User: The target is an archaeal dCMP deaminase family protein: MTKKEKFIRPTKERYYMNIAKEVAQRANCLATIHGSIIVKDDQIVATGYNGAPRKVRDCIERGNCLRRELKIPSGQRYELCRTVHSEANAIINATRSGTKILGGDIYLYSEKVWEGEEKVINAHPCFICKKMLINAGIKNVFCIQEDGSIKKFVIQDWVEAWKKGDMTDDMDIYDSQYKGMKKN

The starting design is a 90-residue minibinder: GEEEEENREILKAMFNIMLEAMEDLAKFIKKHKDDFSDESQAIIDVFFEEVEEYENFREYLDEISIDELYDILEMMMDSYDDHYDFVFNN

Predicted complex (target, then binder):
């Protein structure tokens, strides 16, 4: 009388996305967390998460004149955390460790955590990170969706769309988001 | 080696991508300059100065270490995000 419990092995896509979810837990942000992993030849070669800026000065003598202290309210930075950094941070971390990412895949996980929420949201690279992923030679982008599914984007499709002029201009993006300076 | 050279080229491309994003944001802000108070004008003038300094720095990317290039990229992303938030999330 032997009944063996079935082991259900997650797909590679689900496995990697679950790891990106755990990477996102390192994010230092009050509003949203984002985790990215880069996979090549079935190996995780880099991770990145969003967060408050770390240290930004003292990199070179010329750098001391390139970045100036600003009077921007710091609370906004922690409450609304920037989403553009997790992918860039993964690329940067790979380059610092000397690992190759050309032809790799990136997995993006995003979750809203504002006011104690734990809600998966649609992950998608912003227009800046798209350019960085293309230039780094990433092949595929896997993005968590709010319904828990995983959406795949093929980088070459974005390249083809840009060649045809079917992409949104950066200025059009700014125009769509701008609400004026009446808010204090 | 070949990997270090390849990594440097990736980071240099990220610098140029970030610089173009900063230049485009600066152009957008200039388009709407009449919306800014004197105090806000002082903040965005700092951004314009930073963009110009990064433009001038482009020609030195091969003369610095990879760690220095990484640090510059962090400064650029931080500056872009600060001014983006200032303009769009005020």

Where do they meet?

Expert: Mainly the binder's first and third helices lie against a largely helical target surface. It includes nonpolar I92, I128 and M132, several arginines, and the stretch from D170 to M181. All structures and binding effects here are computed, not measured. Each trial mutates the binder and is compared with the reference, the best design so far.

User: What does I to F at position 72 do?

Expert: Binder I72, in the third helix, has no steady target contact. The mutation is predicted to strengthen binding and enters the reference. The new ring packs on target L66, probably helped by its longer reach.

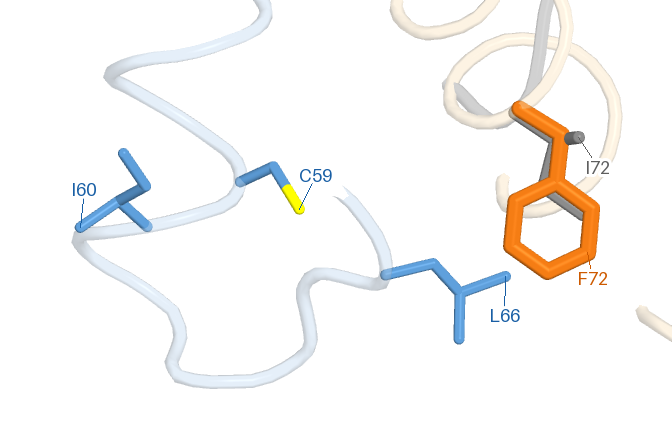
I to F at position 72 near target C59, I60 and L66, with the old side chain gray, the new one orange and target residues blue. In every panel, a dashed line is a polar contact in that particular model; the discussion ignores those that don't recur across predictions.

User: What about E to Q at position 20, A to P at 21 and F to Y at 72 together?

Expert: Binder E20 grazes target K131, while A21 rests on target I128 and F72 on target L66. The variant is far less likely to bind, by the model, and has no reliable pose. Proline may disrupt the first helix, but its effect is not isolated.

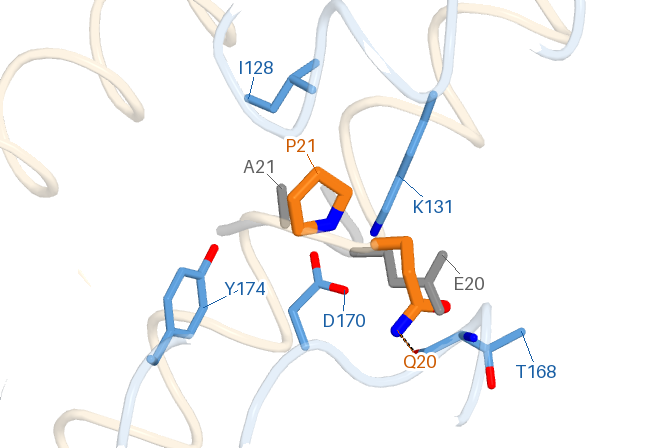
E to Q at position 20 and A to P at 21, near target I128, K131 and D170.

User: And D to N at position 82?

Expert: Binder D82 forms a salt bridge with target R67 and packs on L70. The prediction hardly moves, so the reference stays. Asparagine only brushes target R77 and R82, suggesting the bridge is dispensable.

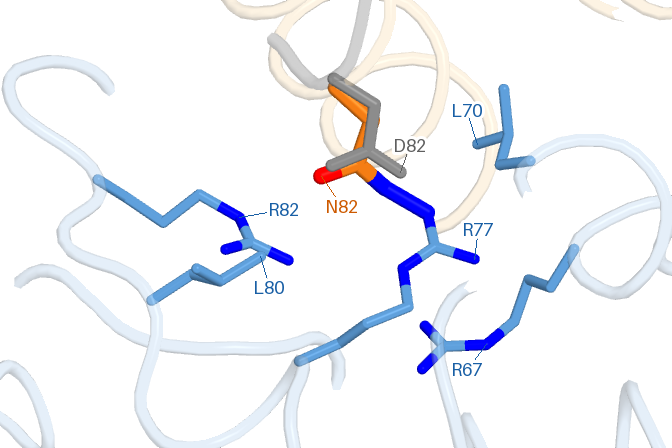
D to N at position 82, near target R67, L70, R77 and R82.

User: How does F to Y at position 88 fare?

Expert: Binder F88, ending the third helix, packs on target Y174, Q177 and Y178. Tyrosine comes out behind in the prediction. It hydrogen-bonds to the target's Y174 backbone, but binder N90 loses its bond to target G180. Accommodating the hydroxyl may disturb nearby contacts.

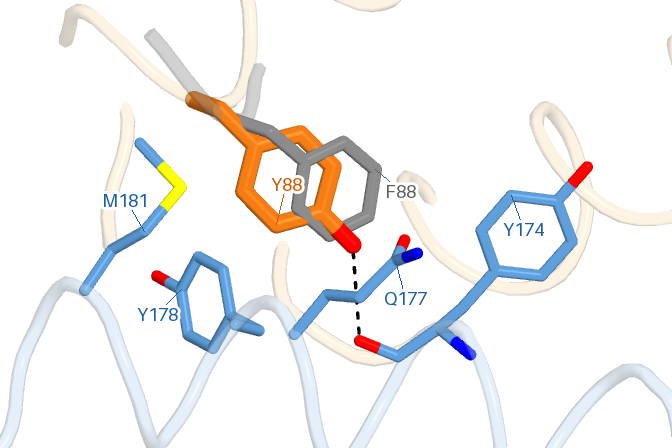
F to Y at position 88, near target Y174, Q177 and Y178.

User: What of Y to I at position 70?

Expert: Binder Y70 packs on target I92, T95 and R96, hydrogen-bonding to the last two. With isoleucine the design is more likely to bind, by the model, and becomes the reference. Packing on target I92 and R96 remains, and binder E74 gains a salt bridge with R96. The smaller side chain may make room for that pairing.

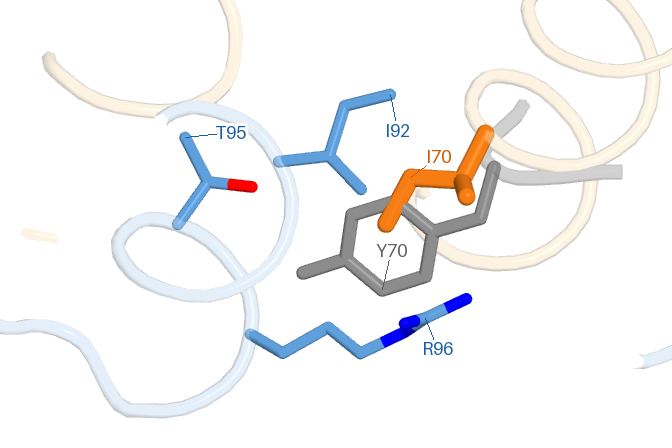
Y to I at position 70, near target I92, T95 and R96.

User: And V to E at position 46?

Expert: Binder V46, in the second helix, has no lasting target contact. Predicted binding is about the same, and the mutation is dropped. Glutamate finds no partner either.

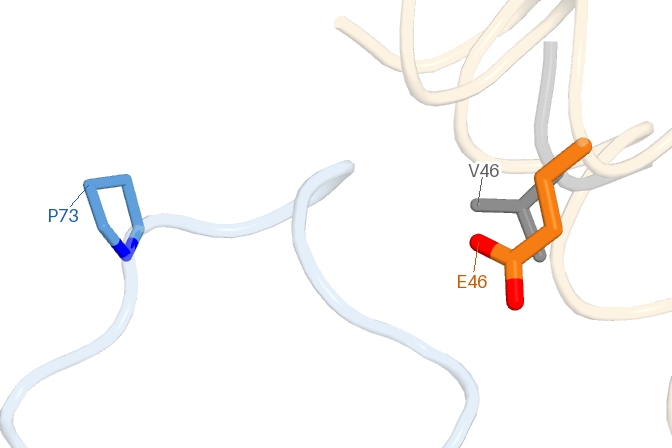
V to E at position 46, near target P73.

User: Suppose D to K at position 24, D to S at 81 and F to L at 86 are combined?

Expert: Binder D24 sits near the like-charged target D170. Binder D81 pairs with target R82 and H85, and F86 packs on target M181. The combination is predicted to weaken binding. Lysine gains a salt bridge to target D170 but approaches positive K131. Serine trades aspartate's partners for target T83, and leucine scarcely reaches M181. The losses may outweigh the bridge, though no single mutation can be blamed.

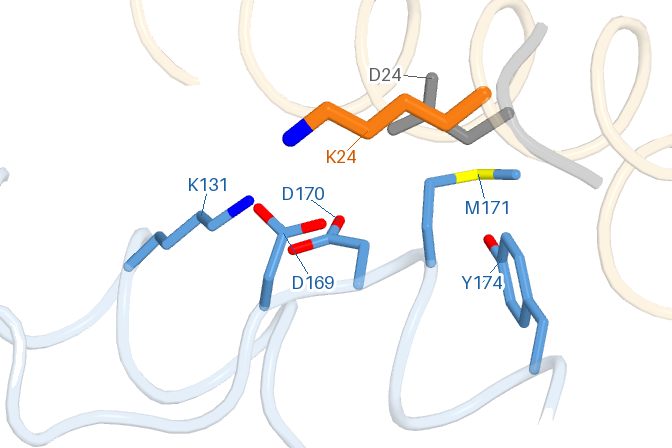
D to K at position 24, near target K131 and D170.

User: What does E to I at position 50 do?

Expert: Binder E50, in the second helix, makes no steady contact with the target. The variant comes out level in the prediction and is not kept. Isoleucine makes none either.

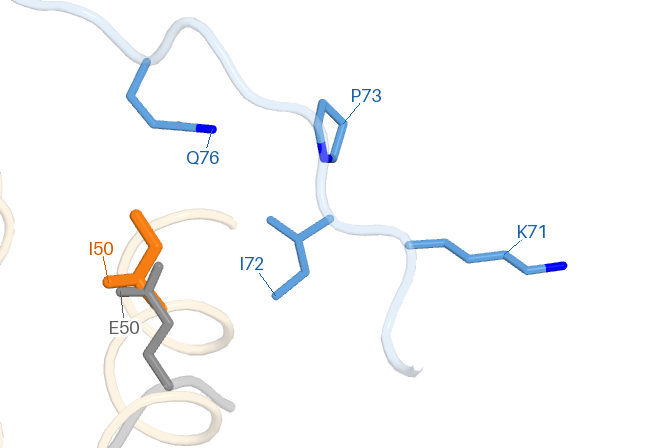
E to I at position 50, near target K71, I72 and P73.

User: And E to Q at position 50?

Expert: Replacing the same unengaged glutamate leaves predicted binding, and the reference, unchanged. Glutamine also stays clear of the target, so this position seems tolerant.

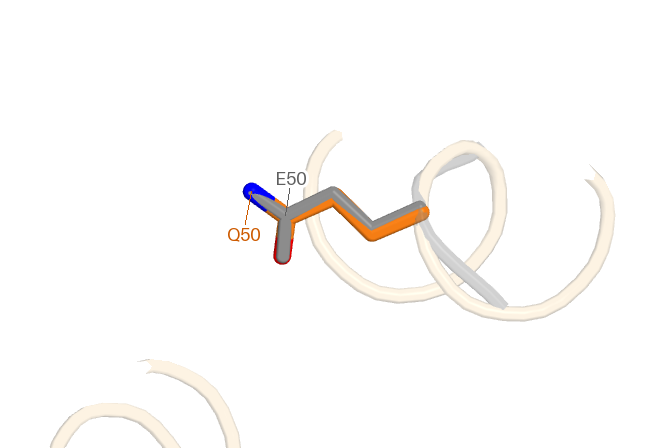
E to Q at position 50, with the old binder laid onto the new pose and no target residue close enough to draw.

User: How about V to I at position 87?

Expert: Binder V87 lies against target Y178. The variant is about as likely to bind, by the model, and is set aside. Isoleucine keeps that contact, its extra carbon apparently adding little.

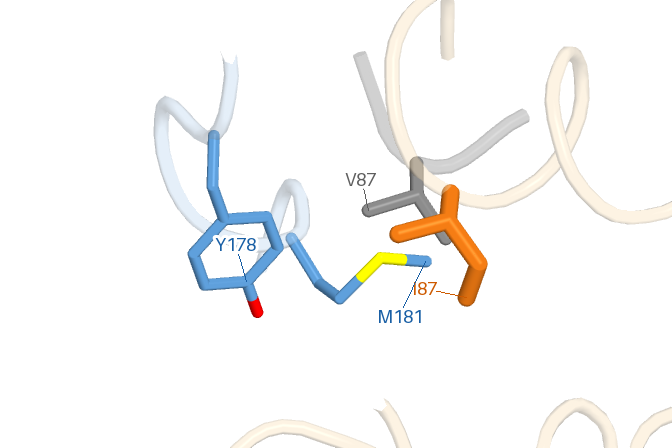
V to I at position 87, near target Y178 and M181.

User: And F to I at position 88?

Expert: The binder's ring sits against target Y174, Q177 and Y178. This mutation is predicted to weaken binding. Isoleucine touches the same residues, but binder D35 and N90 lose their packing on target M181. Together with the tyrosine result, this suggests a flat, wholly nonpolar ring fits best.

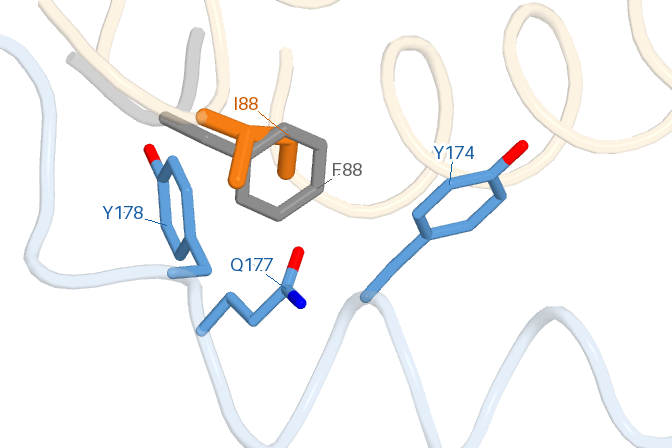
F to I at position 88, near target Y174, Q177 and Y178.

User: What happens with F to K at position 28?

Expert: Binder F28, in the first helix, packs on target M171, Y174, D175 and Y178. The variant comes out behind in the prediction. Lysine touches only target M171 and D175, and the pose shifts. A charge probably suits this largely nonpolar patch poorly.

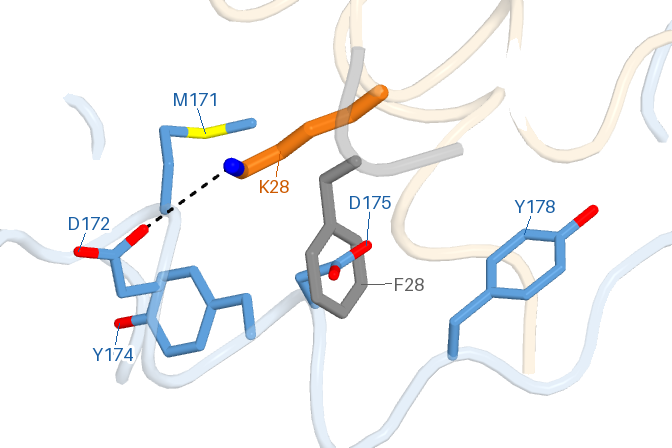
F to K at position 28, near target M171, Y174, D175 and Y178.

User: What about M to R at position 14, I to L at 43 and F to Y at 88?

Expert: Binder M14 nestles among target A88, I91, I92 and M132. Binder I43 has no steady contact, and F88 packs on target Y174, Q177 and Y178. Together they fall far behind in the prediction, with no dependable pose. Burying arginine is a plausible cause, but tyrosine alone was already unfavorable.

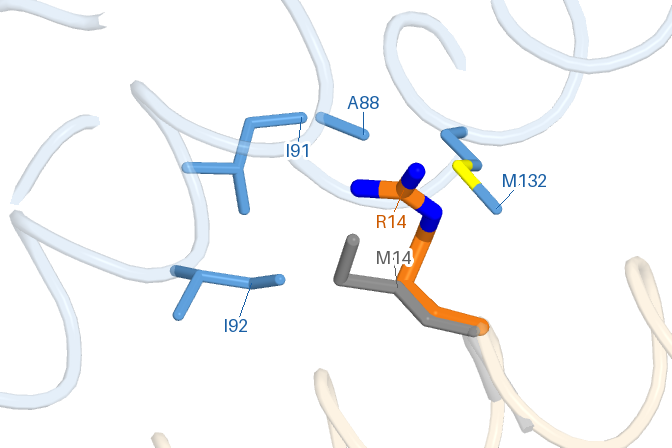
M to R at position 14, laid onto the earlier pose, near target A88, I91, I92 and M132.

User: And E to I at position 3, A to S at 13 and F to I at 28?

Expert: In the first helix, E3 touches target K100, A13 touches target N135, and F28 covers target M171, Y174, D175 and Y178. The set comes out ahead in the prediction and joins the reference. Binder I3 still packs on target K100, S13 hydrogen-bonds to target N135, and I28 holds target M171 and Y174. Binder N7 and I10 also reach target T99 and A136, respectively. The helix may seat better, but credit cannot be divided.

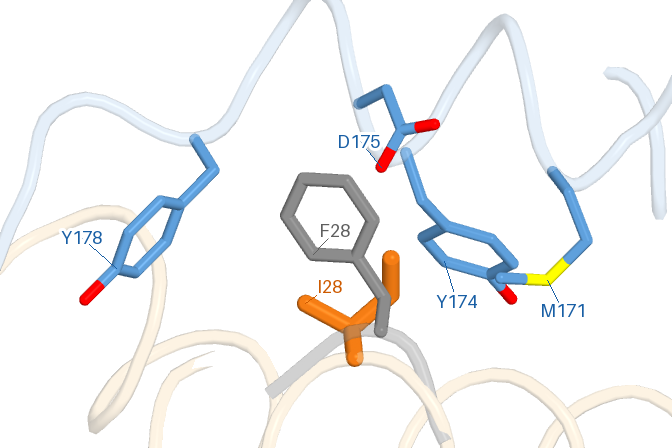
F to I at position 28, near target M171, Y174, D175 and Y178.

User: What does M to R at position 14 do alone?

Expert: Binder M14 still packs among target A88, I91, I92 and M132. Arginine is predicted to weaken binding greatly, and no trustworthy pose emerges. This mutation suffices for the collapse, probably by forcing a charge into a hydrophobic pocket.

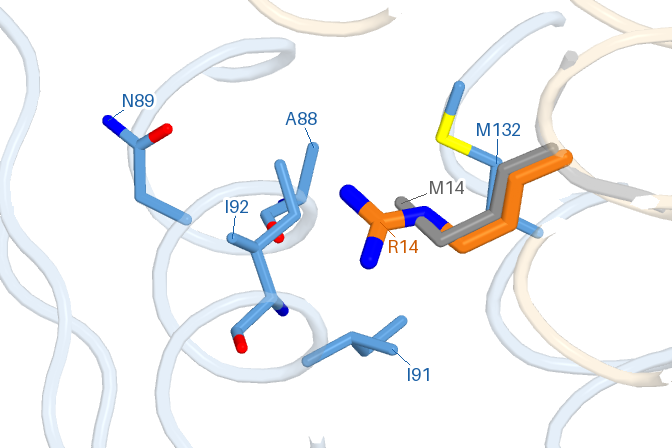
M to R at position 14, laid onto the earlier pose, near target A88, I91, I92 and M132.

User: And E to A at position 20?

Expert: Binder E20 lies close to the similarly negative target D170. Predicted binding barely changes, so glutamate stays. Alanine makes no steady contact, and the repulsion it removes seems minor.

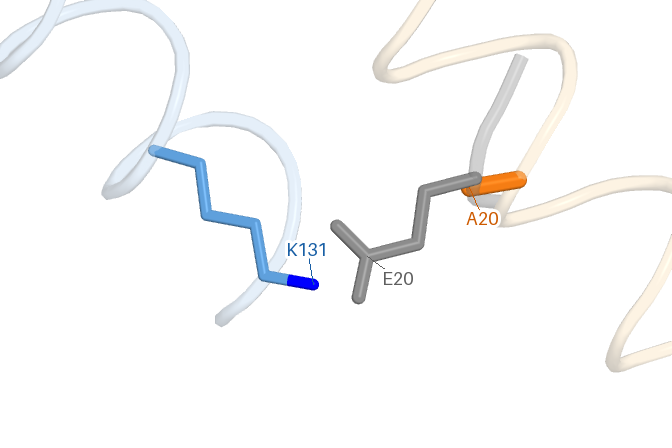
E to A at position 20, near target K131.

User: Which design is best overall?

Expert: The reference carrying I3, S13, I28, I70 and F72 comes out far ahead of the start in the prediction: GEIEEENREILKSMFNIMLEAMEDLAKIIKKHKDDFSDESQAIIDVFFEEVEEYENFREYLDEISIDELIDFLEMMMDSYDDHYDFVFNN

Its modelled interface is confident, although F72 no longer shows a steady target contact.

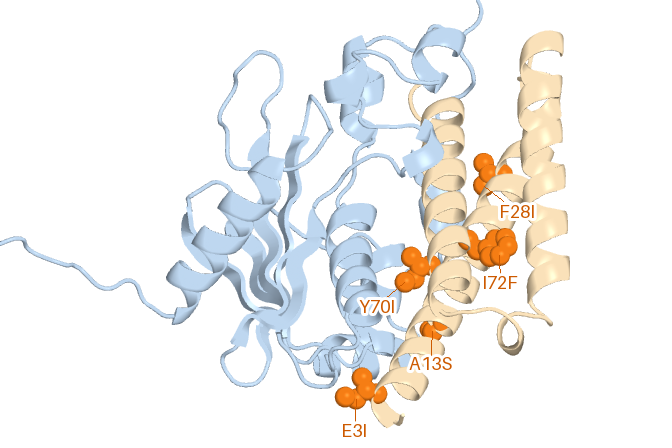
The final complex, with the target pale blue, the binder pale orange and side chains differing from the start as orange spheres.

User: What does this target want from a binder?

Expert: The predictions favor methionine at binder position 14, in the pocket around target I92 and M132, and phenylalanine at 88, against target Y174 and Y178. They favor isoleucine over tyrosine at 70, with E74 pairing with target R96, and phenylalanine over isoleucine at 72. Position 28 appears to need a nonpolar side chain, though isoleucine there, like I3 and S13, is supported only in combination. Positions 20, 46, 50, 82 and 87 tolerate the single mutations tried. The predictions argue against positive charge at 14 or 28, tyrosine or isoleucine at 88 and, less certainly, proline within the first helix.